# Mutating a minibinder against TsaE

The surface this binder covers on TsaE, a bacterial tRNA threonylcarbamoyladenosine biosynthesis protein, has two parts: a β-strand with backbone groups free for pairing, and a neighbouring helix rich in charged side chains. Leucines and isoleucines lie between them.

Target sequence: MRLGEELGREALPGAVYALTGELGAGKTVIAKGIARGLMIPDEITSPTFTLLEIYRGRLPLYHFDLYRIARADEFDELGFEEYWYGDGVSIIEWADNAAGLLPNSAVRVLSEYAGPHARRITIEHPGD

Starting binder, 80 residues: GPDMVPYEDAGEGVTLYLVIERGVVIEVRALAADGTLLKSATRLADGTLRNVIPDQDDSLEVIRKFREAARNELPRPRRQ

In silico complex, binder last:
Amino acid sequence: MRLGEELGREALPGAVYALTGELGAGKTVIAKGIARGLMIPDEITSPTFTLLEIYRGRLPLYHFDLYRIARADEFDELGFEEYWYGDGVSIIEWADNAAGLLPNSAVRVLSEYAGPHARRITIEHPGD
Amino acid sequence: GPDMVPYEDAGEGVTLYLVIERGVVIEVRALAADGTLLKSATRLADGTLRNVIPDQDDSLEVIRKFREAARNELPRPRRQ
């Protein structure tokens, strides 16, 4: 939660956070933290069926869940990637399903199981 | 071998350290008062800043100071 809050607090227009890792609450917990850091009053939920949910805070939040996307070209045809170059902050859960489409500037966040009460979070900031 | 040098008191009993090899900062670490390694940051050869953070309930201030230290102190490669 705290890590996600700092990511949201520091986020600039056009920031993209690509969340990956095994099943579990770790990805969604990071996403909720980012929303808190953006001062979004809503409780966000993963938009598994709608693919995209939009929230308003100090910047717009574009919350994607690509769990149901079978192929990257399927996602590309929806035109959702234009949000990634826009004025808000994008969170992309299950980002591996569109890996070839992600902007090179995307911050990659990997959440891994590290024990019964522990996860290891690896964050990669390209070029910074 | 590499030297580990105190950098900043981040609060909450956490101290940030720079790991220095031959005059170059190669890692930033956050350690608890008991010496437990809490956080680690390195910069990859392509310029990617990699932070490894165990999922723990740290304060925003500790996380912010750690990430600022990592951004500021790990040298960026020159573009060729």
């Amino acid at each position: 939660m705290r890590l996600g809050e700092e990511l949201g607090r520091e986020a600039l227009p056009g920031a993209v956070y690509a969340l990956t890792g095994e099943l579990g609450a770790g990805k969604t917990v990071i996403a909720k933290g980012i929303a808190r850091g953006l001062m979004i009053p809503d409780e966000i939920t993963s938009p598994t069926f709608t693919l995209l949910e939009i929230y308003r805070g100090r910047l717009p939040l574009y919350h994607f869940d690509l769990y149901r996307i079978a192929r990257a070209d399927e996602f590309d045809e929806l035109g959702f990637e234009e949000y990634w170059y826009g004025d808000g902050v994008s969170i992309i859960e299950w980002a591996d399903n569109a890996a070839g489409l992600l902007p090179n500037s995307a911050v990659r966040v990997l959440s891994e199981y590290a024990g019964p009460h522990a996860r290891r979070i690896t964050i990669e900031h390209p070029g910074d | 071998g590499p030297d580990m040098v105190p950098y900043e008191d981040a609060g909450e009993g956490v101290t940030l350290y720079l790991v220095i090899e031959r005059g170059v900062v190669i890692e930033v670490r956050a350690l608890a008062a008991d010496g437990t390694l809490l956080k680690s940051a390195t910069r990859l050869a392509d310029g990617t800043l990699r932070n490894v953070i165990p999922d723990q309930d740290d304060s925003l201030e500790v996380i912010r100071k750690f990430r600022e230290a990592a951004r500021n102190e790990l040298p960026r490669p020159r573009r060729q």

The binder's fifth strand pairs with target residues Arg119 to His125, while its helix meets target residues Arg2 to Glu10. Every structure and outcome here is computed, and none is measured. Mutations are always in the binder, and each variant is made from, and compared with, the best design so far.

## Arg67→Tyr

Arg67, on the binder's helix, forms a salt bridge with target Glu10. Hypothetically, would Arg67→Tyr make binding worse or better?

Prediction: worse. The variant has no reliable placement on the target. Tyrosine gives up the charge pair, apparently without enough in return.

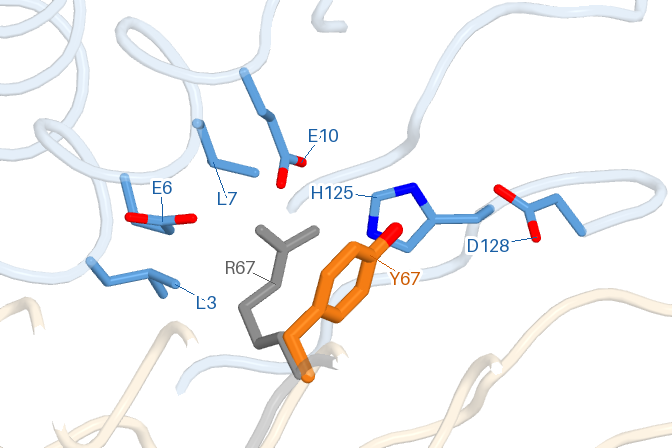
Arg67→Tyr on the earlier pose, with the old side chain gray, the new one orange, and target residues, including Glu6 and Glu10, blue. The close-ups each come from a single predicted structure, whose polar contacts are dashed; the text follows the consensus of the predictions, so the two can differ.

## Arg67→Lys

Lysine keeps the positive charge that binder Arg67 offers target Glu10. Does Arg67→Lys sacrifice binding strength?

Prediction: yes, strength drops, and the pose is uncertain. Charge alone seems insufficient, perhaps because lysine lacks arginine's reach and broad, flat tip.

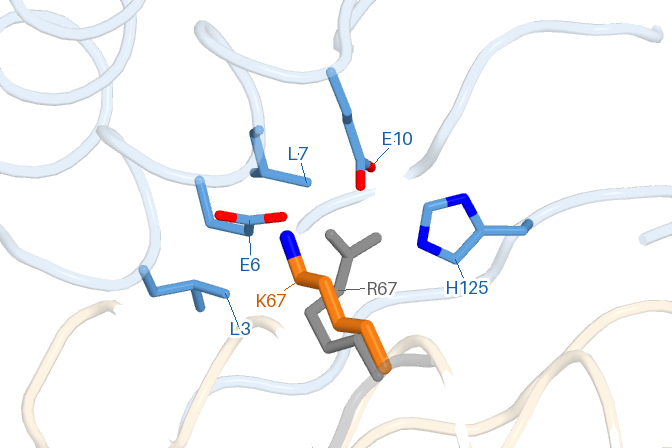
Arg67→Lys on the earlier pose, near target Glu6, Glu10 and His125.

## Arg71→Asn

One turn along the binder's helix, Arg71 only grazes target Glu10 and Asp128. Would you expect Arg71→Asn to destabilise the complex?

Prediction: yes, the complex is likely destabilised. No clear arrangement emerges, but arginine may attract these acidic residues even without close contact.

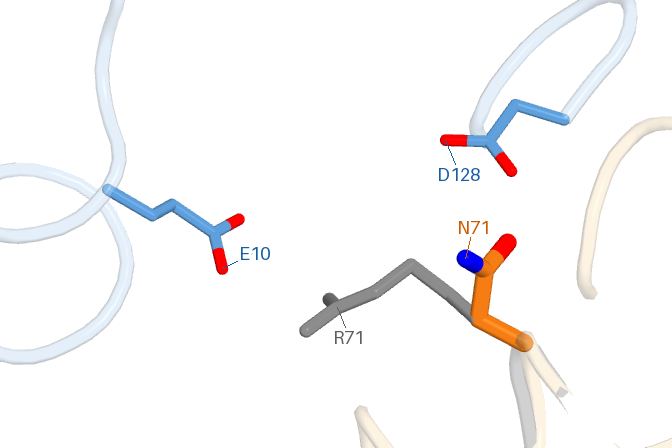
Arg71→Asn on the earlier pose, with target Glu10 and Asp128.

## Leu49→Ala

Leu49, in the binder's pairing strand, shares a backbone hydrogen bond with target His125. Is it true that Leu49→Ala would leave binding unaffected?

Prediction: no, binding would drop, with no dependable pose. Alanine can make the same bond, so that contact offers no explanation. Leucine may help hold the strand in shape.

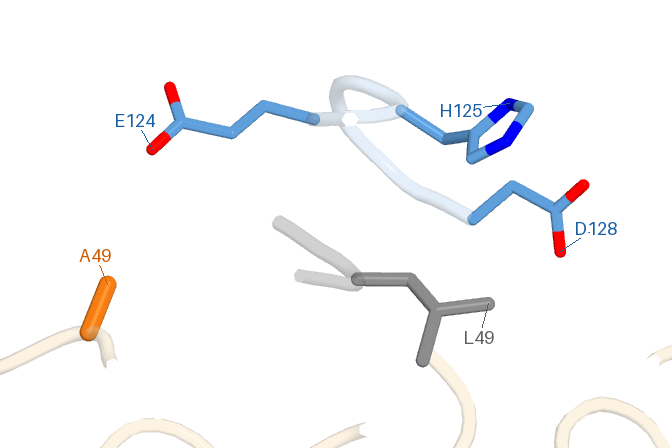
Leu49→Ala on the earlier pose, beside target Glu124, His125 and Asp128.

## Ile53→Arg and Arg64→Met

Binder Ile53 rests on target Leu3 and pairs with the backbone of target Ile121. On the binder's helix, Arg64 touches target Glu6, close to the like charge of target Arg9. Imagine a version with Ile53→Arg and Arg64→Met: how would its affinity compare?

Prediction: lower affinity, with the geometry unresolved. A charge beside target Leu3 could outweigh any relief from repulsion, though the two effects cannot be separated.

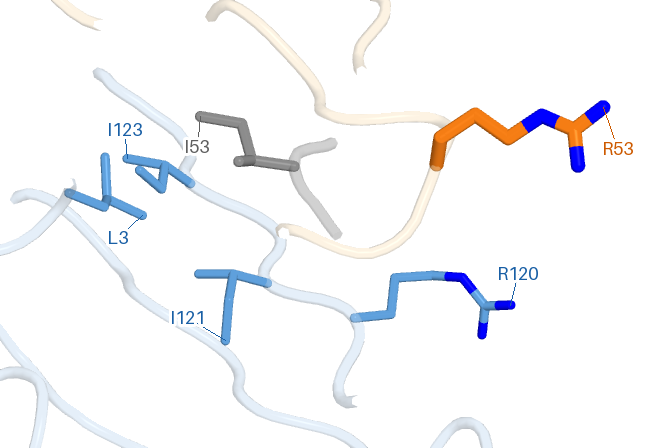
Ile53→Arg on the earlier pose, near target Leu3, Ile121 and Ile123.

## Leu60→Ser and Arg67→Lys

In the binder's helix, Leu60 lies against target Arg2 and Glu5, while Arg67 pairs with target Glu10. Would Leu60→Ser with Arg67→Lys make binding worse or better?

Prediction: worse, and the binder finds no convincing position. The lysine is already unfavourable alone, so serine's contribution is unclear.

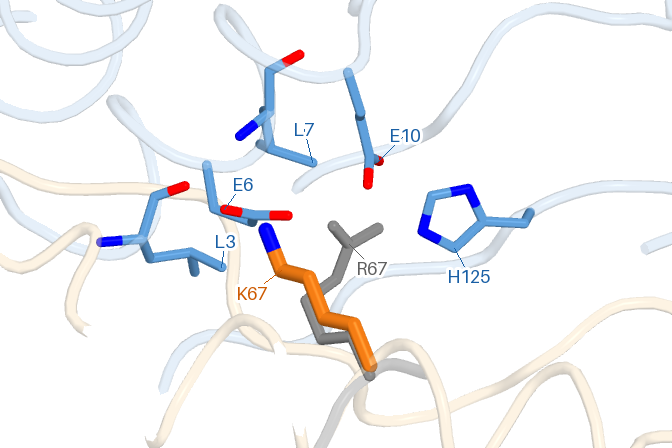
Arg67→Lys in this variant, overlaid on the earlier pose near target Glu6 and Glu10.

## Asp58→Ala

Binder loop residue Asp58 makes a backbone hydrogen bond to target Arg2. Does Asp58→Ala cost binding strength?

Prediction: yes, strength is lost, and the placement is doubtful. Aspartate may shape the loop or attract the nearby arginine.

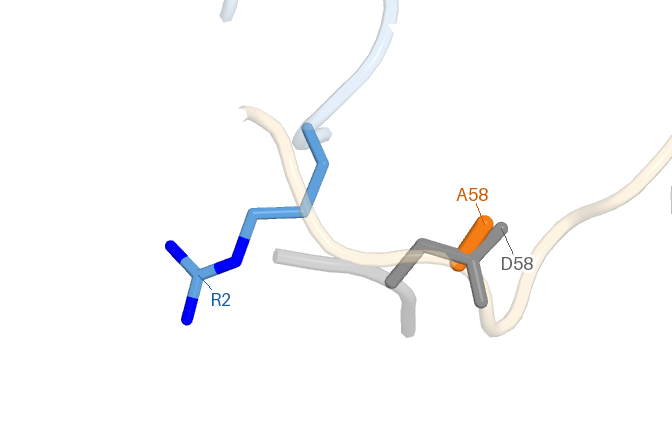
Asp58→Ala on the earlier pose, with target Arg2.

## Asn51→Ala and Val52→Ile

In the binder's strand, Asn51 pairs with the backbone of target Ile123, and Val52 leans on target Arg120. Would you expect Asn51→Ala with Val52→Ile to destabilise the complex?

Prediction: no, stability likely stays about the same. Ile52 still meets target Arg120, but Ala51 bonds to the backbone of target Ile121, suggesting that the strand shifts. Binder Leu60 also reaches target Arg9. Neither mutation is kept.

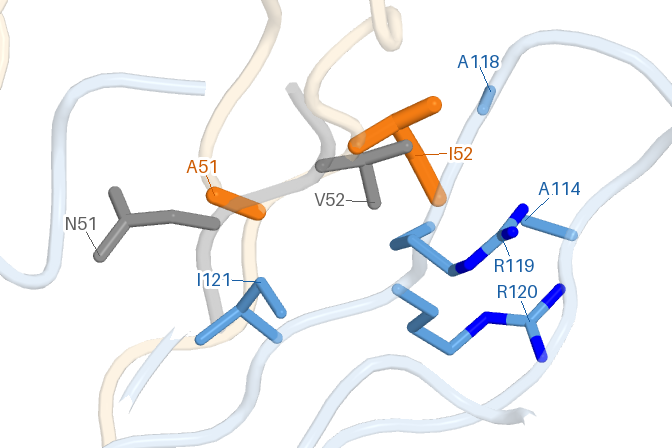
Asn51→Ala and Val52→Ile, with the old binder overlaid on the new pose near target Arg119, Arg120 and Ile121.

## Ile53→Thr and Asp58→Asn

Binder Ile53 contacts target Leu3 and Ile121, and binder Asp58 bonds to target Arg2. Would Ile53→Thr with Asp58→Asn leave binding unaffected?

Prediction: no, binding would fall, leaving no trustworthy pose. Threonine offers less nonpolar surface and asparagine removes a charge; either could matter.

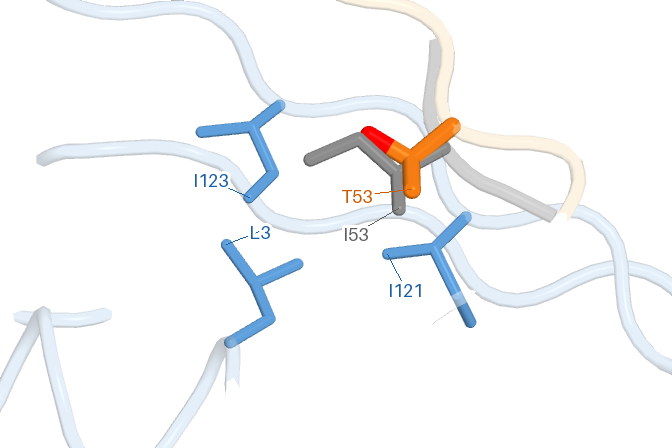
Ile53→Thr with target Leu3, Ile121 and Ile123.

## Arg43→Asp

From the binder's fourth strand, Arg43 hydrogen-bonds to the backbone of target Asp128. If Arg43→Asp were the only change, how would affinity compare?

Prediction: lower affinity. The complex is poorly defined, but aspartate cannot donate that bond and may repel target Asp128.

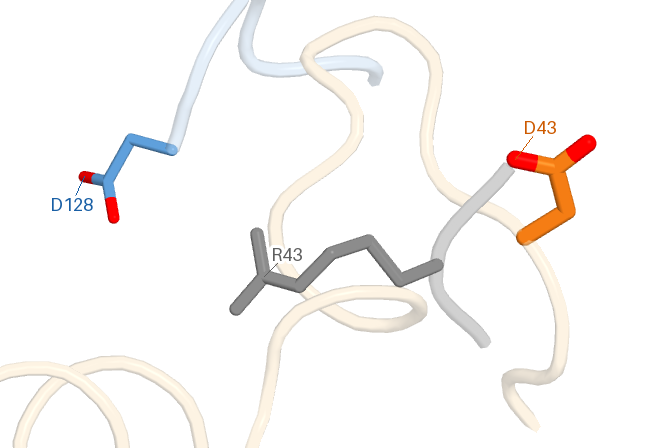
Arg43→Asp on the earlier pose, with target Asp128.

## Ile53→Phe and Leu60→Gln

The side chain of binder Ile53 meets target Leu3, while binder Leu60 lies against the charged target residues Arg2 and Glu5. Hypothetically, would Ile53→Phe with Leu60→Gln make binding worse or better?

Prediction: far better. Phe53 keeps the backbone bond to target Ile121 and touches both target Leu3 and Ile123. Gln60 rests against target Arg2, hydrogen-bonding to its backbone and to target Glu5. Each side chain seems suited to its surroundings, though neither can take sole credit. This becomes the best design so far.

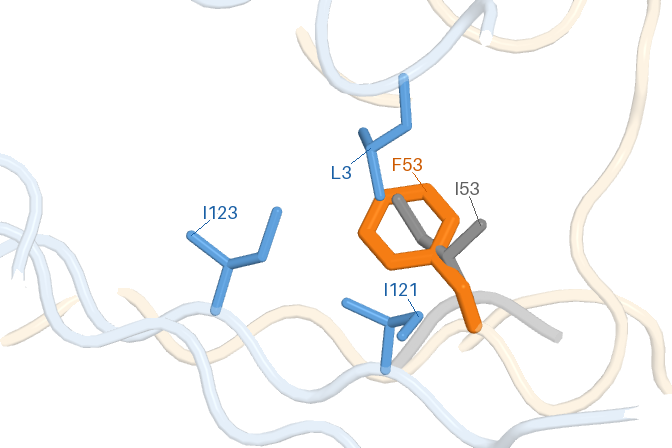
Ile53→Phe with target Leu3, Ile121 and Ile123.

## Arg67→Phe

Binder Arg67 now touches target Glu6 and hydrogen-bonds to target His125, besides its salt bridge with target Glu10. Does Arg67→Phe sacrifice binding strength?

Prediction: no, strength improves, and the mutation is kept. The ring settles against target Leu3, Glu6 and Leu7, where nonpolar contact probably repays the lost polar bonds. Tyrosine's earlier result may reflect the cost of burying its hydroxyl, or the different residues then at binder positions 53 and 60.

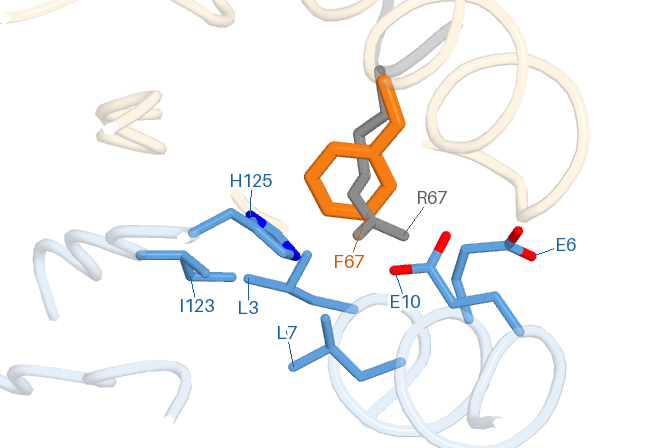
Arg67→Phe with target Leu3, Glu6, Leu7 and Glu10.

## Leu49→Ser

Binder Leu49 still pairs with the backbone of target His125. Would you expect Leu49→Ser to destabilise the complex?

Prediction: yes, likely by a large margin, with no credible pose. As with alanine, a small side chain may support the strand poorly.

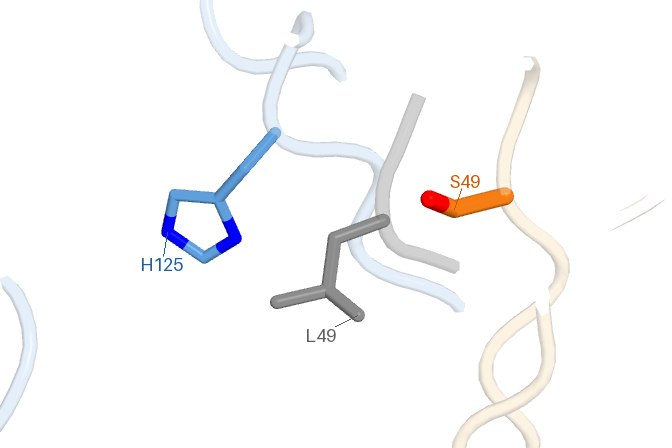
Leu49→Ser on the earlier pose, with target His125.

## Ser59→Tyr

Ser59, in the loop just before the binder's helix, only brushes target Arg2. Is it true that Ser59→Tyr would leave binding unaffected?

Prediction: no, binding would drop sharply, and the binder cannot be placed reliably. So faint a contact does not explain this. Serine may cap the helix, or tyrosine may crowd the loop.

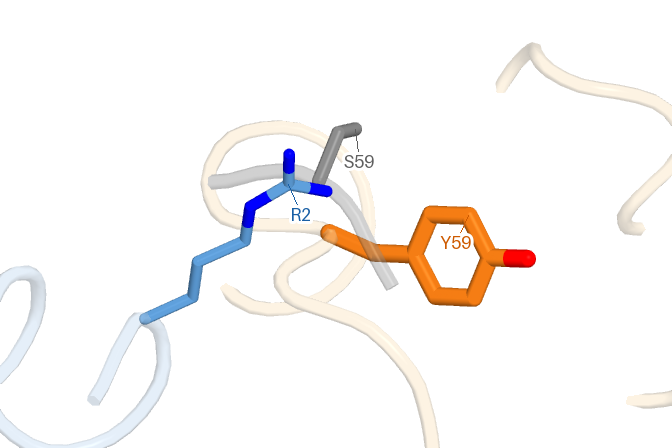
Ser59→Tyr on the earlier pose, with target Arg2.

## Val52→Thr and Phe53→Ile

In the binder's strand, Val52 touches target Arg120, and Phe53 covers target Leu3, Ile121 and Ile123. Imagine a version with Val52→Thr and Phe53→Ile: how would its affinity compare?

Prediction: far lower affinity, without a settled pose. The strand loses nonpolar surface at adjacent positions, a possible cause, but neither mutation is isolated.

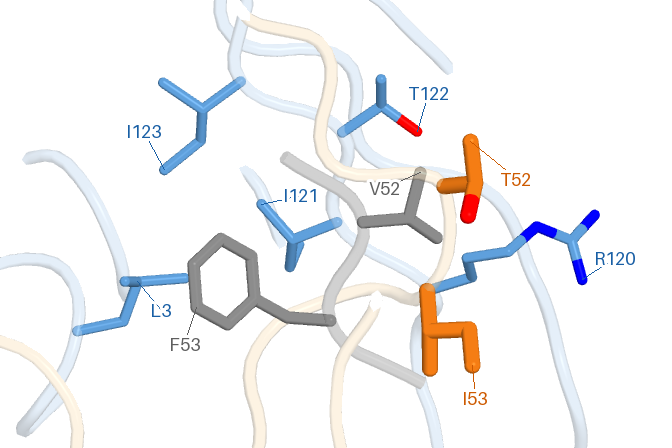
Val52→Thr and Phe53→Ile on the earlier pose, near target Leu3, Arg120, Ile121 and Ile123.

## Phe53→Ile and Pro54→Ile

Binder Phe53 covers that same nonpolar patch, while Pro54, in the following loop, scarcely reaches target Arg119. Would Phe53→Ile with Pro54→Ile make binding worse or better?

Prediction: far better, and both mutations carry forward. Ile53 touches target Leu3 and Ile121 and retains its backbone bond. Ile54 only skims target Arg119 and Arg120, while binder Phe67 gains contact with target Ile123.

These contacts hardly explain so large a gain. Replacing proline may let the backbone relax into a closer fit. Since Phe53→Ile appears in both a large loss and a large gain, its neighbours seem to matter.

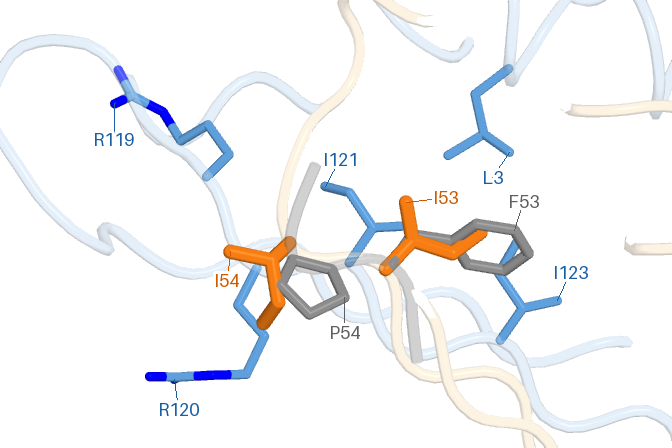
Phe53→Ile and Pro54→Ile with target Leu3, Arg119, Arg120 and Ile121.

## Gln60→Thr and Phe67→Ser

Binder Gln60 lies against target Arg2 and Glu5, hydrogen-bonding to the target's Arg2 backbone and Glu6. Binder Phe67 contacts target Leu3, Glu6, Leu7 and Ile123. Does Gln60→Thr with Phe67→Ser sacrifice binding strength?

Prediction: yes, strength is sacrificed. Thr60 only grazes target Arg2 and Glu6, and Ser67 makes no lasting contact. Both are probably too short to replace the lost interactions.

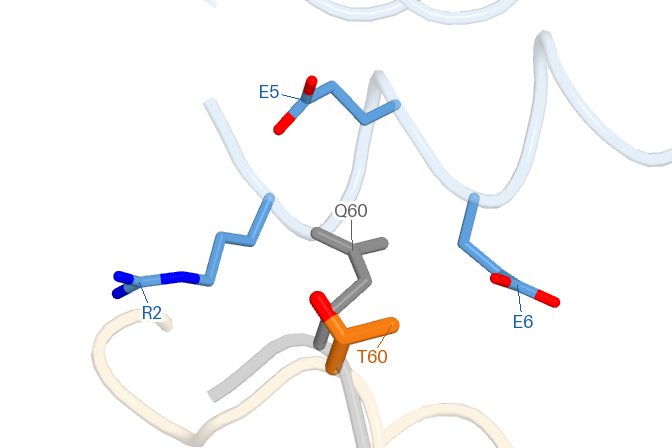
Gln60→Thr with target Arg2, Glu5 and Glu6.

## Asn51→Met and Ile53→Glu

Binder Asn51 pairs with the backbone of target Ile123, and binder Ile53 sits against target Leu3 and Ile121. Would you expect Asn51→Met with Ile53→Glu to destabilise the complex?

Prediction: yes, likely severely. Both backbone bonds survive and Met51 touches target Ile123, but the Glu53 side chain retains only target Leu3. Binder Gln56 and Phe67 lose target Ile121 and Ile123, respectively, while binder Thr48 and Asp55 gain target Pro126 and Arg119. A charge in the nonpolar patch is a plausible cause, though methionine may contribute.

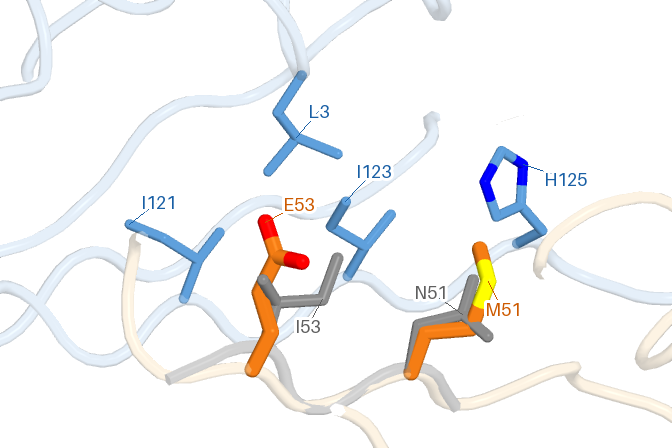
Asn51→Met and Ile53→Glu with target Leu3, Ile121, Ile123 and His125.

## Val52→Glu and Gln60→Ser

Binder Val52 rests on target Arg120, and binder Gln60 engages target Arg2, Glu5 and Glu6. Is it true that Val52→Glu with Gln60→Ser would leave binding unaffected?

Prediction: yes, essentially unaffected. Glu52 has only faint contact with target Ile121 and Thr122. Ser60 keeps a hydrogen bond to target Glu6, which may be enough there. Neither mutation is kept.

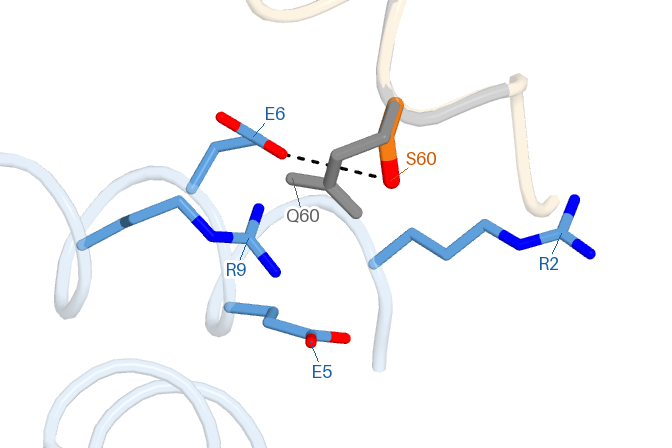
Gln60→Ser with target Arg2, Glu5, Glu6 and Arg9.

## What TsaE wants from a binder

The best design overall is the variant made by Phe53→Ile and Pro54→Ile. With position 53 back to isoleucine, it differs from the start by Pro54→Ile, Leu60→Gln and Arg67→Phe. It is predicted to bind far better than the start, through a confidently modelled interface.

Final sequence: GPDMVPYEDAGEGVTLYLVIERGVVIEVRALAADGTLLKSATRLADGTLRNVIIDQDDSQEVIRKFFEAARNELPRPRRQ

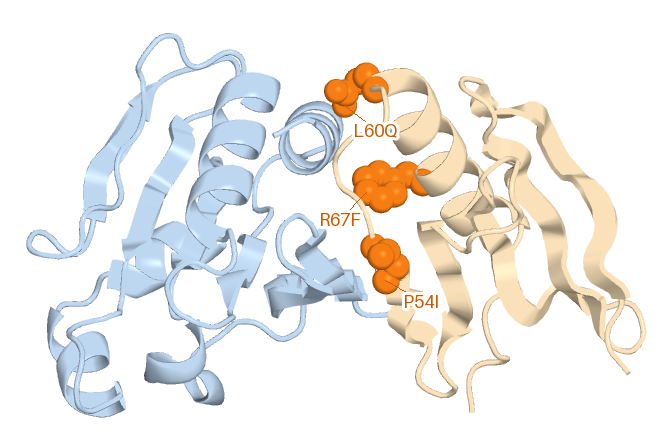
The whole final complex, with the target pale blue, the binder pale orange, and side chains that differ from the start as orange spheres.

The predictions favour a binder strand whose positions 49, 51 and 53 pair with the backbone of target His125, Ile123 and Ile121. Alongside, binder Arg50, never varied, forms a salt bridge with target Glu124. Leucine is preferred to small residues at binder position 49. The better designs cover the target's nonpolar patch around Leu3 with isoleucine or phenylalanine at 53 and phenylalanine at 67.

At the charged rim, they favour a hydrogen-bonding side chain at binder position 60, such as glutamine, and arginine at 71, which ends up in a salt bridge with target Glu10. The preferred binder loop carries Ile54 and Ser59, although neither makes much contact.

The predictions argue against aspartate at binder position 43, alanine at 58 and tyrosine at 59. They also disfavour polar or charged residues at 53, though that evidence comes entirely from paired mutations.